Substitutions in a minibinder against an integron-associated effector binding protein

Target sequence: MANYTIEEKDSFVVLGFGTELKSDYTDYMGINKEKADFWHAVNEDGRLDALKAVATNDYIFIVNEAVNNKMMHYAGVLTDETLPEATRVIQFPKGEYVVVKGEAPTAEELANTVTGIAFGQALQEATDYAYVGGPNAAVVMDQQNGQVYGEMWIPVIKK

Starting binder sequence: MTLEEIKKEVPFLKDEIDRFEKELEGYSPGFKQLFIDYLEYRVKKEGGNFTSDSLLEVTIFVFINFKPLN

The target is an integron-associated effector binding protein domain-containing protein, and the 70-residue binder meets it mainly through two helices. Helix 4 lies across target strand residues N64, A66 and M71 and loop residues Y25 and N69. Helix 3 covers target F119, L123 and the loop from Y131 to G133, while the binder's tail rests on target Y28.

None of these binders has been made or assayed, so structures and binding effects alike are predictions. Each trial modifies the best design so far, called the incumbent. Residues belong to the binder unless marked as the target's.

1. The pair under evaluation is D53->K and E57->M, and the resulting binder is predicted to bind about as tightly as the starting design. Both acidic residues sit on helix 4 and only graze the target. K53 now packs against target N69, and M57 against target A66. Closer contact at these positions brings no evident net benefit, and the starting design remains the incumbent.

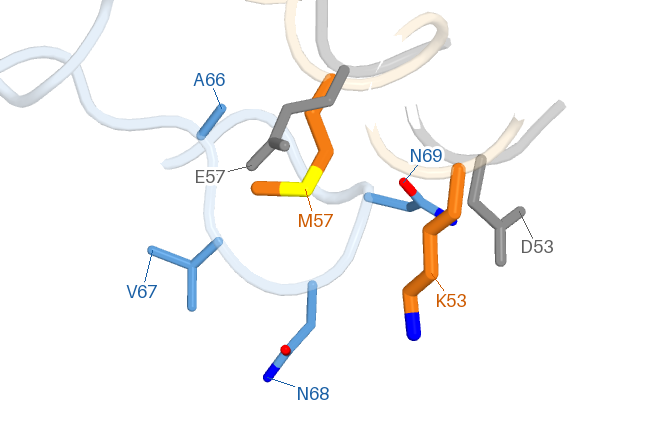
E57->M and D53->K beside target A66, V67, N68 and N69, with old side chains gray, new ones orange and target residues blue. Each close-up shows one of several predicted models, with close polar atoms joined by dashes; the text counts only contacts that most of the models share.

2. Variant E57->D is predicted to preserve affinity. The shorter side chain keeps its charge and replaces glancing contacts with a hydrogen bond to the backbone of target N69. That bond may do little more than replace one with water. The incumbent stays.

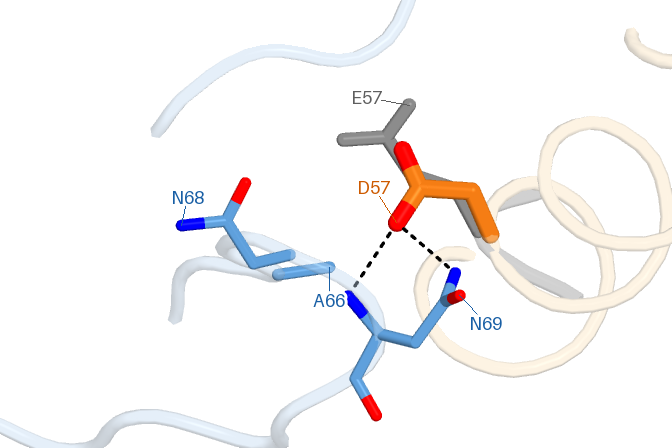
E57->D near target A66, N68 and N69.

3. After F63->H and P68->A, the binder is expected to bind about as before. On helix 4, histidine keeps the phenylalanine's contact with target Y25 but gives up target T26. In the tail, alanine touches target T115, whereas proline lies on target Y28. Elsewhere, D37 gains a salt bridge to target K159 and L34 leaves target F119. Gains and losses may cancel, and neither substitution is kept.

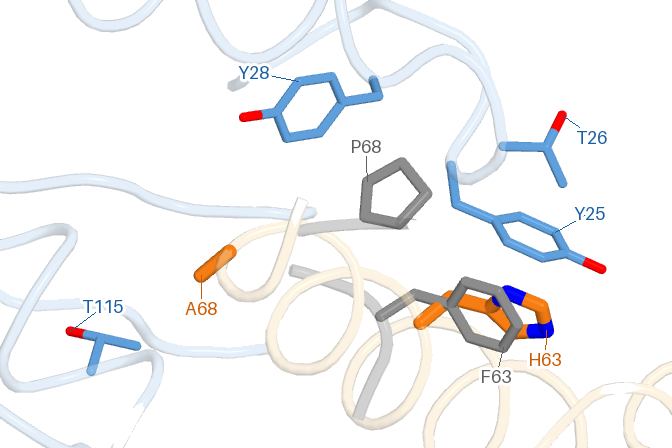
F63->H and P68->A with target Y25, T26, Y28 and T115.

4. The prediction for L34->I with L56->E is essentially unaltered binding. On helix 3, isoleucine retains target L123 and Y131 and trades target F119 for Q124, suggesting that another aliphatic side chain can serve here. On helix 4, glutamate only brushes target N69, against which leucine packs. The pair is tolerated but not carried forward.

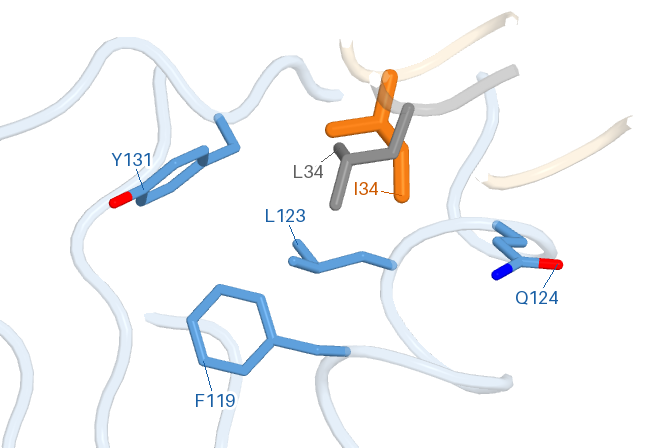
L34->I among target F119, L123, Q124 and Y131.

5. I64->E leaves the binder's predicted hold on the target looser than the incumbent's. I64, on helix 4, nestles against target L21, N64 and M71. The glutamate cannot be placed reliably, so its contacts are unknown. A reasonable inference is that this largely nonpolar patch cannot repay the cost of stripping water from a charged group. I64 stays.

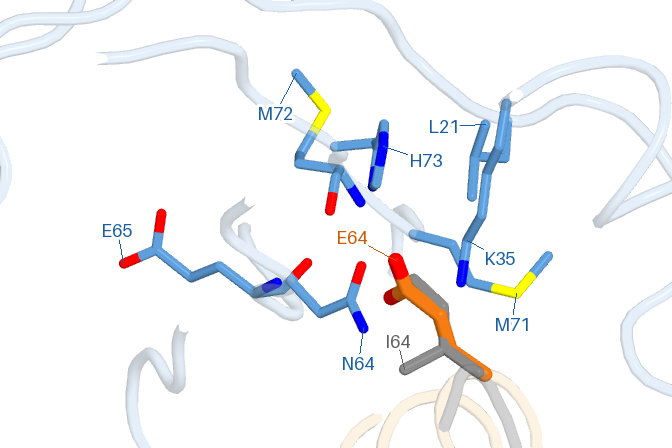
I64->E with target residues including L21, K35, N64 and M71.

6. If F61->N were made, binding would be expected to improve. F61, on helix 4, packs against target A66, G133 and G134, whereas asparagine only skims them. Meanwhile Y41 reaches target I157, and the backbone of E57 hydrogen-bonds to target N69. Glycines leave their polar backbone accessible, so this surface may suit a small amide better than a bulky ring. The N61 variant becomes the incumbent.

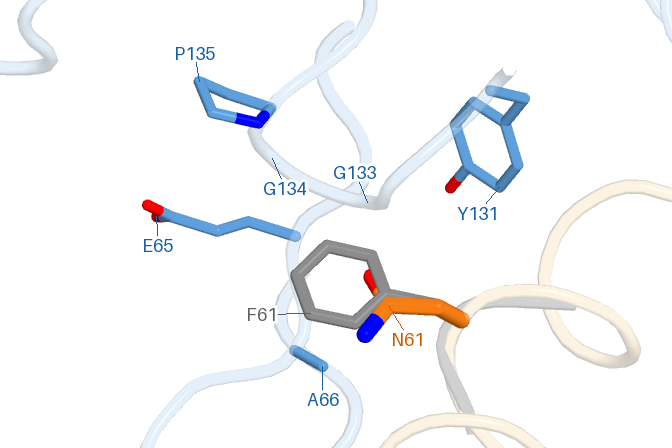
F61->N facing target A66, Y131, G133 and G134.

7. Here L34->W and F63->M are evaluated, and the result is a predicted looser binder than the incumbent. M63 keeps the contacts with target Y25 and T26. W34 leaves target F119 and hydrogen-bonds to the backbone of target Y131, while Y38 loses its packing on that tyrosine. The large indole may crowd its neighbour, although the two substitutions cannot be judged separately. Both are dropped.

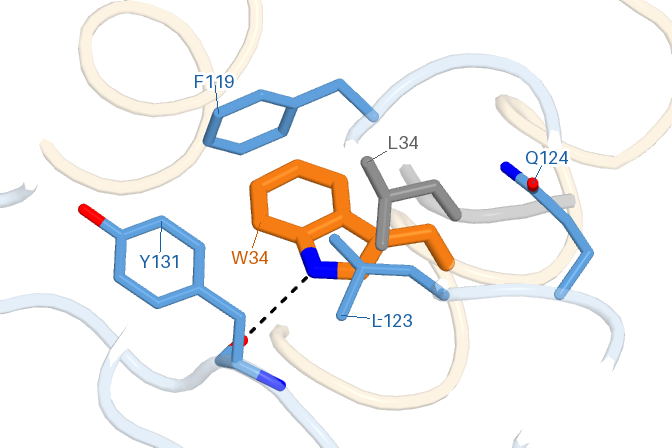
L34->W beside target F119, L123, Q124 and Y131.

8. The variant carrying E23->K and Y41->K is predicted to lower affinity. On helix 2, K23 still hydrogen-bonds to target Y25 but no longer packs against it. On helix 3, Y41 covers target V132 and I157, which lysine scarcely reaches. Losing an aromatic ring over these nonpolar side chains is a plausible cause, though the charge reversal at position 23 may contribute. The incumbent stands.

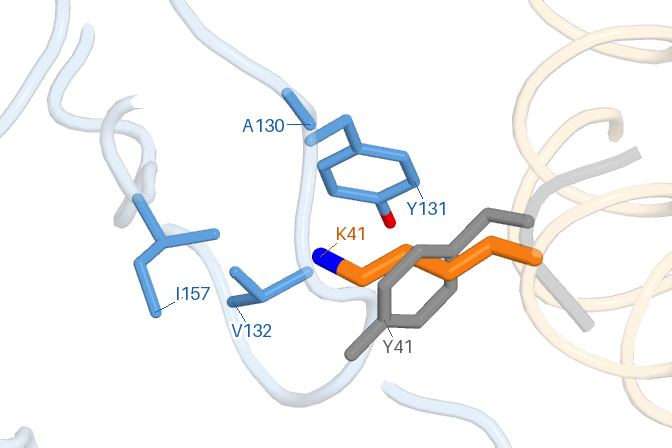
Y41->K near target A130, Y131, V132 and I157.

9. After K67->L, the binder is predicted to bind far more tightly. The tail rearranges: lysine lies on target Y28, but leucine packs against target N112 and T115, and F66 takes over target Y28. N61 also gains a hydrogen bond to the backbone of target G134, and N65 gains one to target Y131. The benefit may come from this wider reseating as much as from leucine itself. L67 joins N61 in the incumbent.

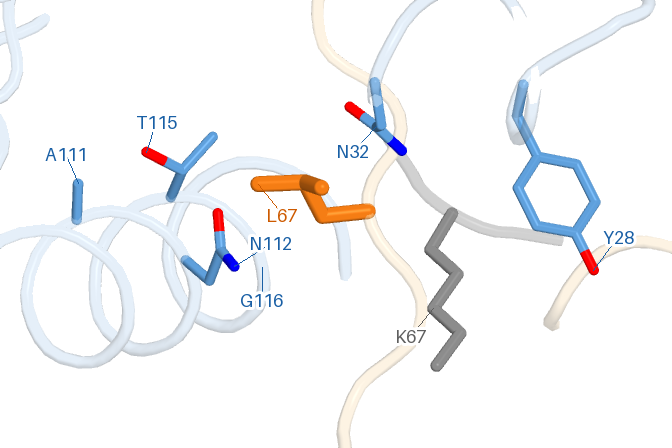
K67->L with target Y28, N112, T115 and their neighbours.

10. Modelling of L34->H indicates impaired binding. Leucine spans target F119, L123 and Y131, whereas histidine keeps only the tyrosine and hydrogen-bonds to its backbone. As in the tryptophan variant, Y38 loses its contact with target Y131. Given that isoleucine is tolerated, the patch appears to prefer an aliphatic side chain to a ring, even one that adds a hydrogen bond. L34 is retained.

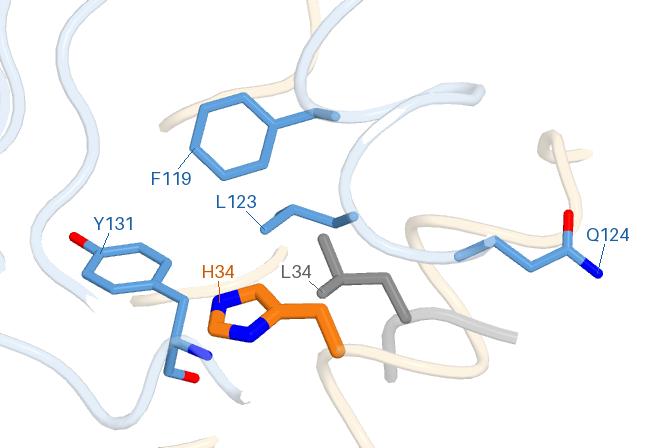
L34->H among target F119, L123, Q124 and Y131.

11. G30->N leaves the binder's modelled hold about where it was. This helix 3 position keeps its backbone hydrogen bond to target Q124. The new side chain packs against target G120 and Q124 and hydrogen-bonds to that glycine's backbone. These added contacts do not explain the unchanged outcome, and the incumbent keeps G30.

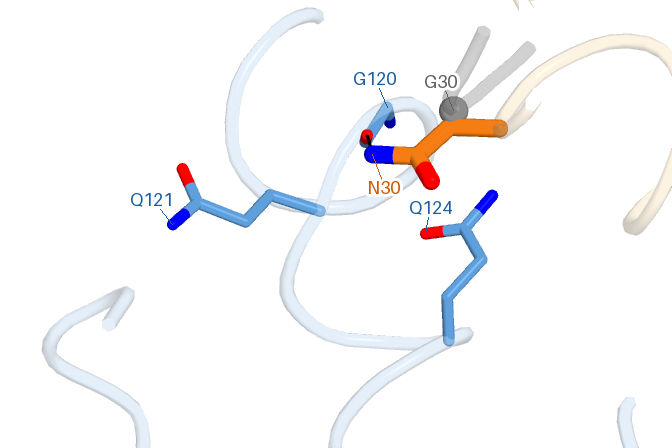
G30->N beside target G120, Q121 and Q124.

12. If Y41->I and N61->Y were made, predicted binding would be compromised. I41 holds target V132 but loses target I157. Y61 spreads over target E65, A66, Y131, G133 and G134, while L34 slips off target F119 and L67 off target T115. A ring at position 61 may disturb the overall fit, consistent with trial 6, but the loss at position 41 could matter too. Neither is adopted.

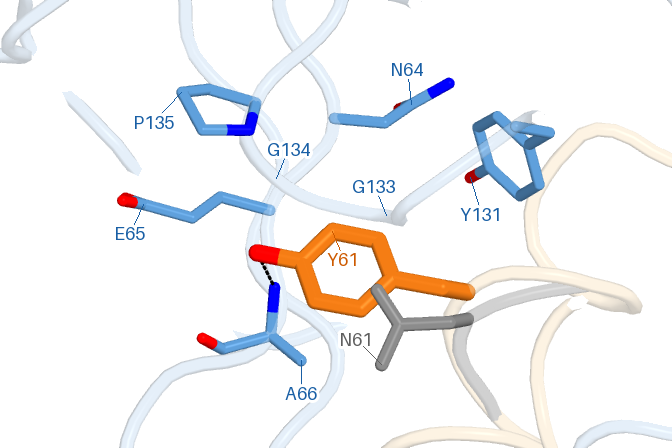
N61->Y facing target E65, A66, Y131, G133 and G134.

13. The substitution under evaluation is L56->S, and the resulting binder is expected to be looser than the incumbent. Serine hardly reaches target N69, and the tail shifts, with F66 leaving target Y28 and L67 leaving target N112. Glutamate also gives up the leucine's packing in trial 4, with no net penalty, so that contact alone is an incomplete explanation. The tail movement may matter as well. L56 stays.

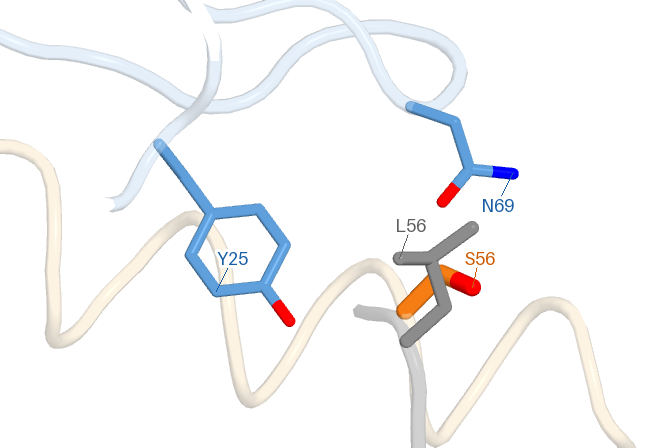
L56->S near target Y25 and N69.

14. The variant combining Y41->M and L67->K is computed to be affinity-lowering. Methionine retains target V132 but not I157. Lysine returns to target Y28 in place of F66, and the hydrogen bonds gained in trial 9 disappear. Undoing that favorable substitution could account for the decline, so the cost of M41 remains uncertain. The incumbent is unchanged.

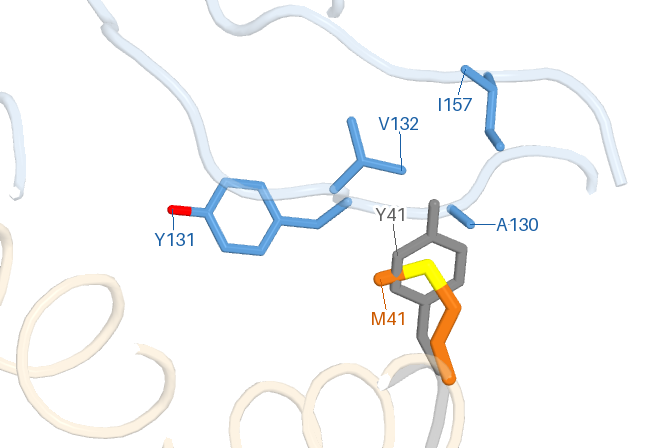
Y41->M with target A130, Y131, V132 and I157.

15. After F20->V and I60->L, the binder is predicted to bind more tightly. On helix 2, valine largely withdraws from target Y25. On helix 4, the incumbent's I60 packs only against target N69, while leucine also reaches target Y25 and M71. N61 gains a hydrogen bond to the backbone of target A66. Leucine branches farther from the backbone and may fit better here, perhaps helped by the room valine leaves. Neither can take sole credit, and both enter the incumbent.

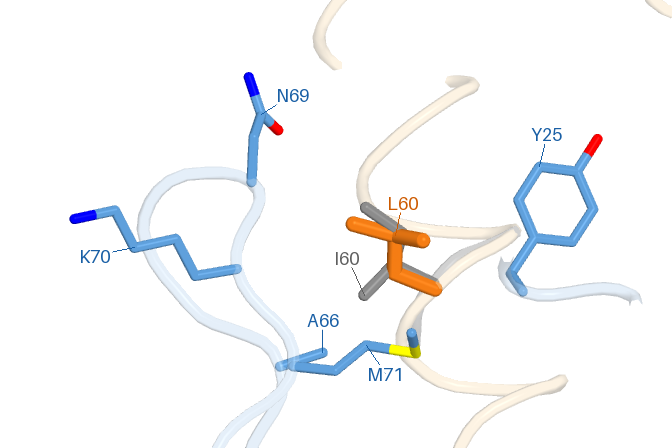
I60->L among target Y25, A66, N69, K70 and M71.

16. The prediction for F66->I with L67->K is improved binding. Phenylalanine packs against target Y28, but isoleucine only grazes it, and position 67 moves from target N112 and T115 onto that ring. F31 gains packing against target F119 and G120. Since lysine fares worse in trials 9 and 14, both with F66 present, its value seems to depend on its neighbour, perhaps because the two compete for target Y28. Both substitutions are carried forward.

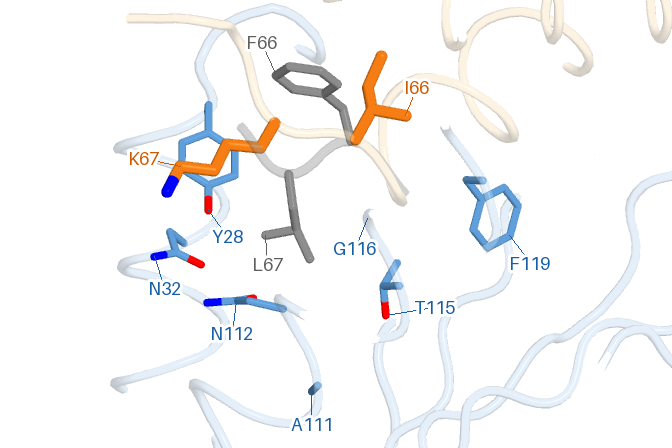
L67->K and F66->I with target Y28, N112, T115 and F119.

17. E23->K with E57->M leaves the predicted hold on the target much as it was. K23 packs against target Y25 and T26 but loses the glutamate's hydrogen bond to the tyrosine. M57 settles against target A66, V67 and N69, which glutamate only skims. As in trial 1, extra packing at position 57 comes with no net gain, and the incumbent stays.

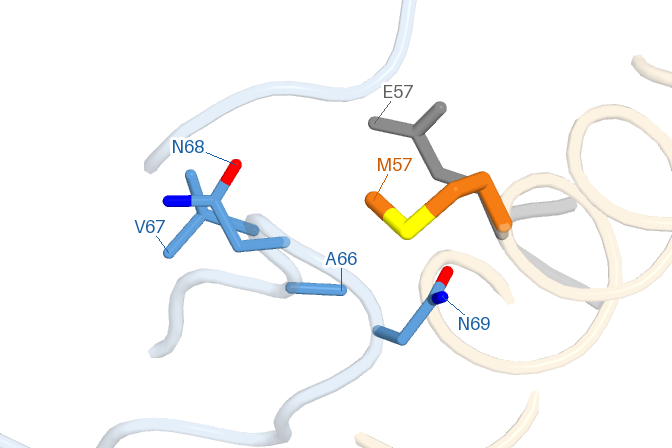
E57->M beside target A66, V67, N68 and N69.

The best design overall comes from trial 16 and is predicted to bind far more tightly than the start, with a confidently modelled interface. It carries F20->V, I60->L, F61->N and F66->I, with position 67 back at its original lysine.

Final binder sequence: MTLEEIKKEVPFLKDEIDRVEKELEGYSPGFKQLFIDYLEYRVKKEGGNFTSDSLLEVTLNVFINIKPLN

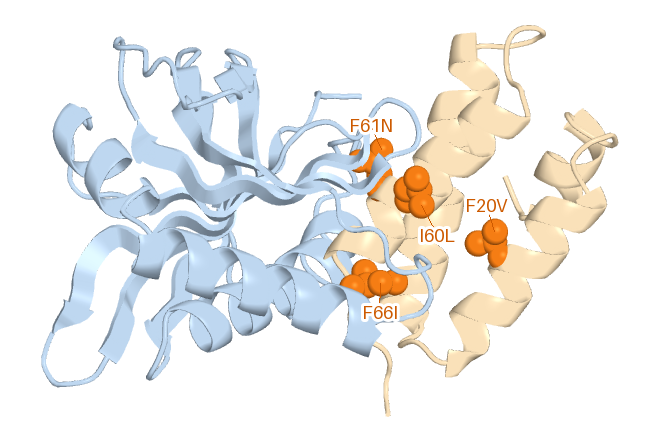
The whole final complex, with the target pale blue, the binder pale orange and side chains that differ from the start shown as orange spheres.

Against this target, the predictions favor well-fitted nonpolar side chains on helices 3 and 4. These include an aliphatic residue at position 34 for the patch around target F119 and Y131, isoleucine at 64 for target L21 and M71, and leucine at 56 beside target N69. Leucine at 60, paired with valine at 20, suits target Y25 and M71. Tyrosine appears preferable at 41, over target V132 and I157, although every replacement there comes with a second substitution.

Beside target A66, G133 and G134, the predictions favor a small polar asparagine at 61. N65 supplies hydrogen bonds to target N64 and N136, and Y38 covers target Y131 to G133, but neither position is varied. In the tail, positions 66 and 67 are best chosen together, with one resting on target Y28: phenylalanine with leucine or, better, isoleucine with lysine.

The predictions argue against glutamate at 64, rings at 34 and 61, and serine at 56. They show little reward for extra contacts at 30, 53 and 57, so a new contact is best judged alongside what happens to the rest of the interface.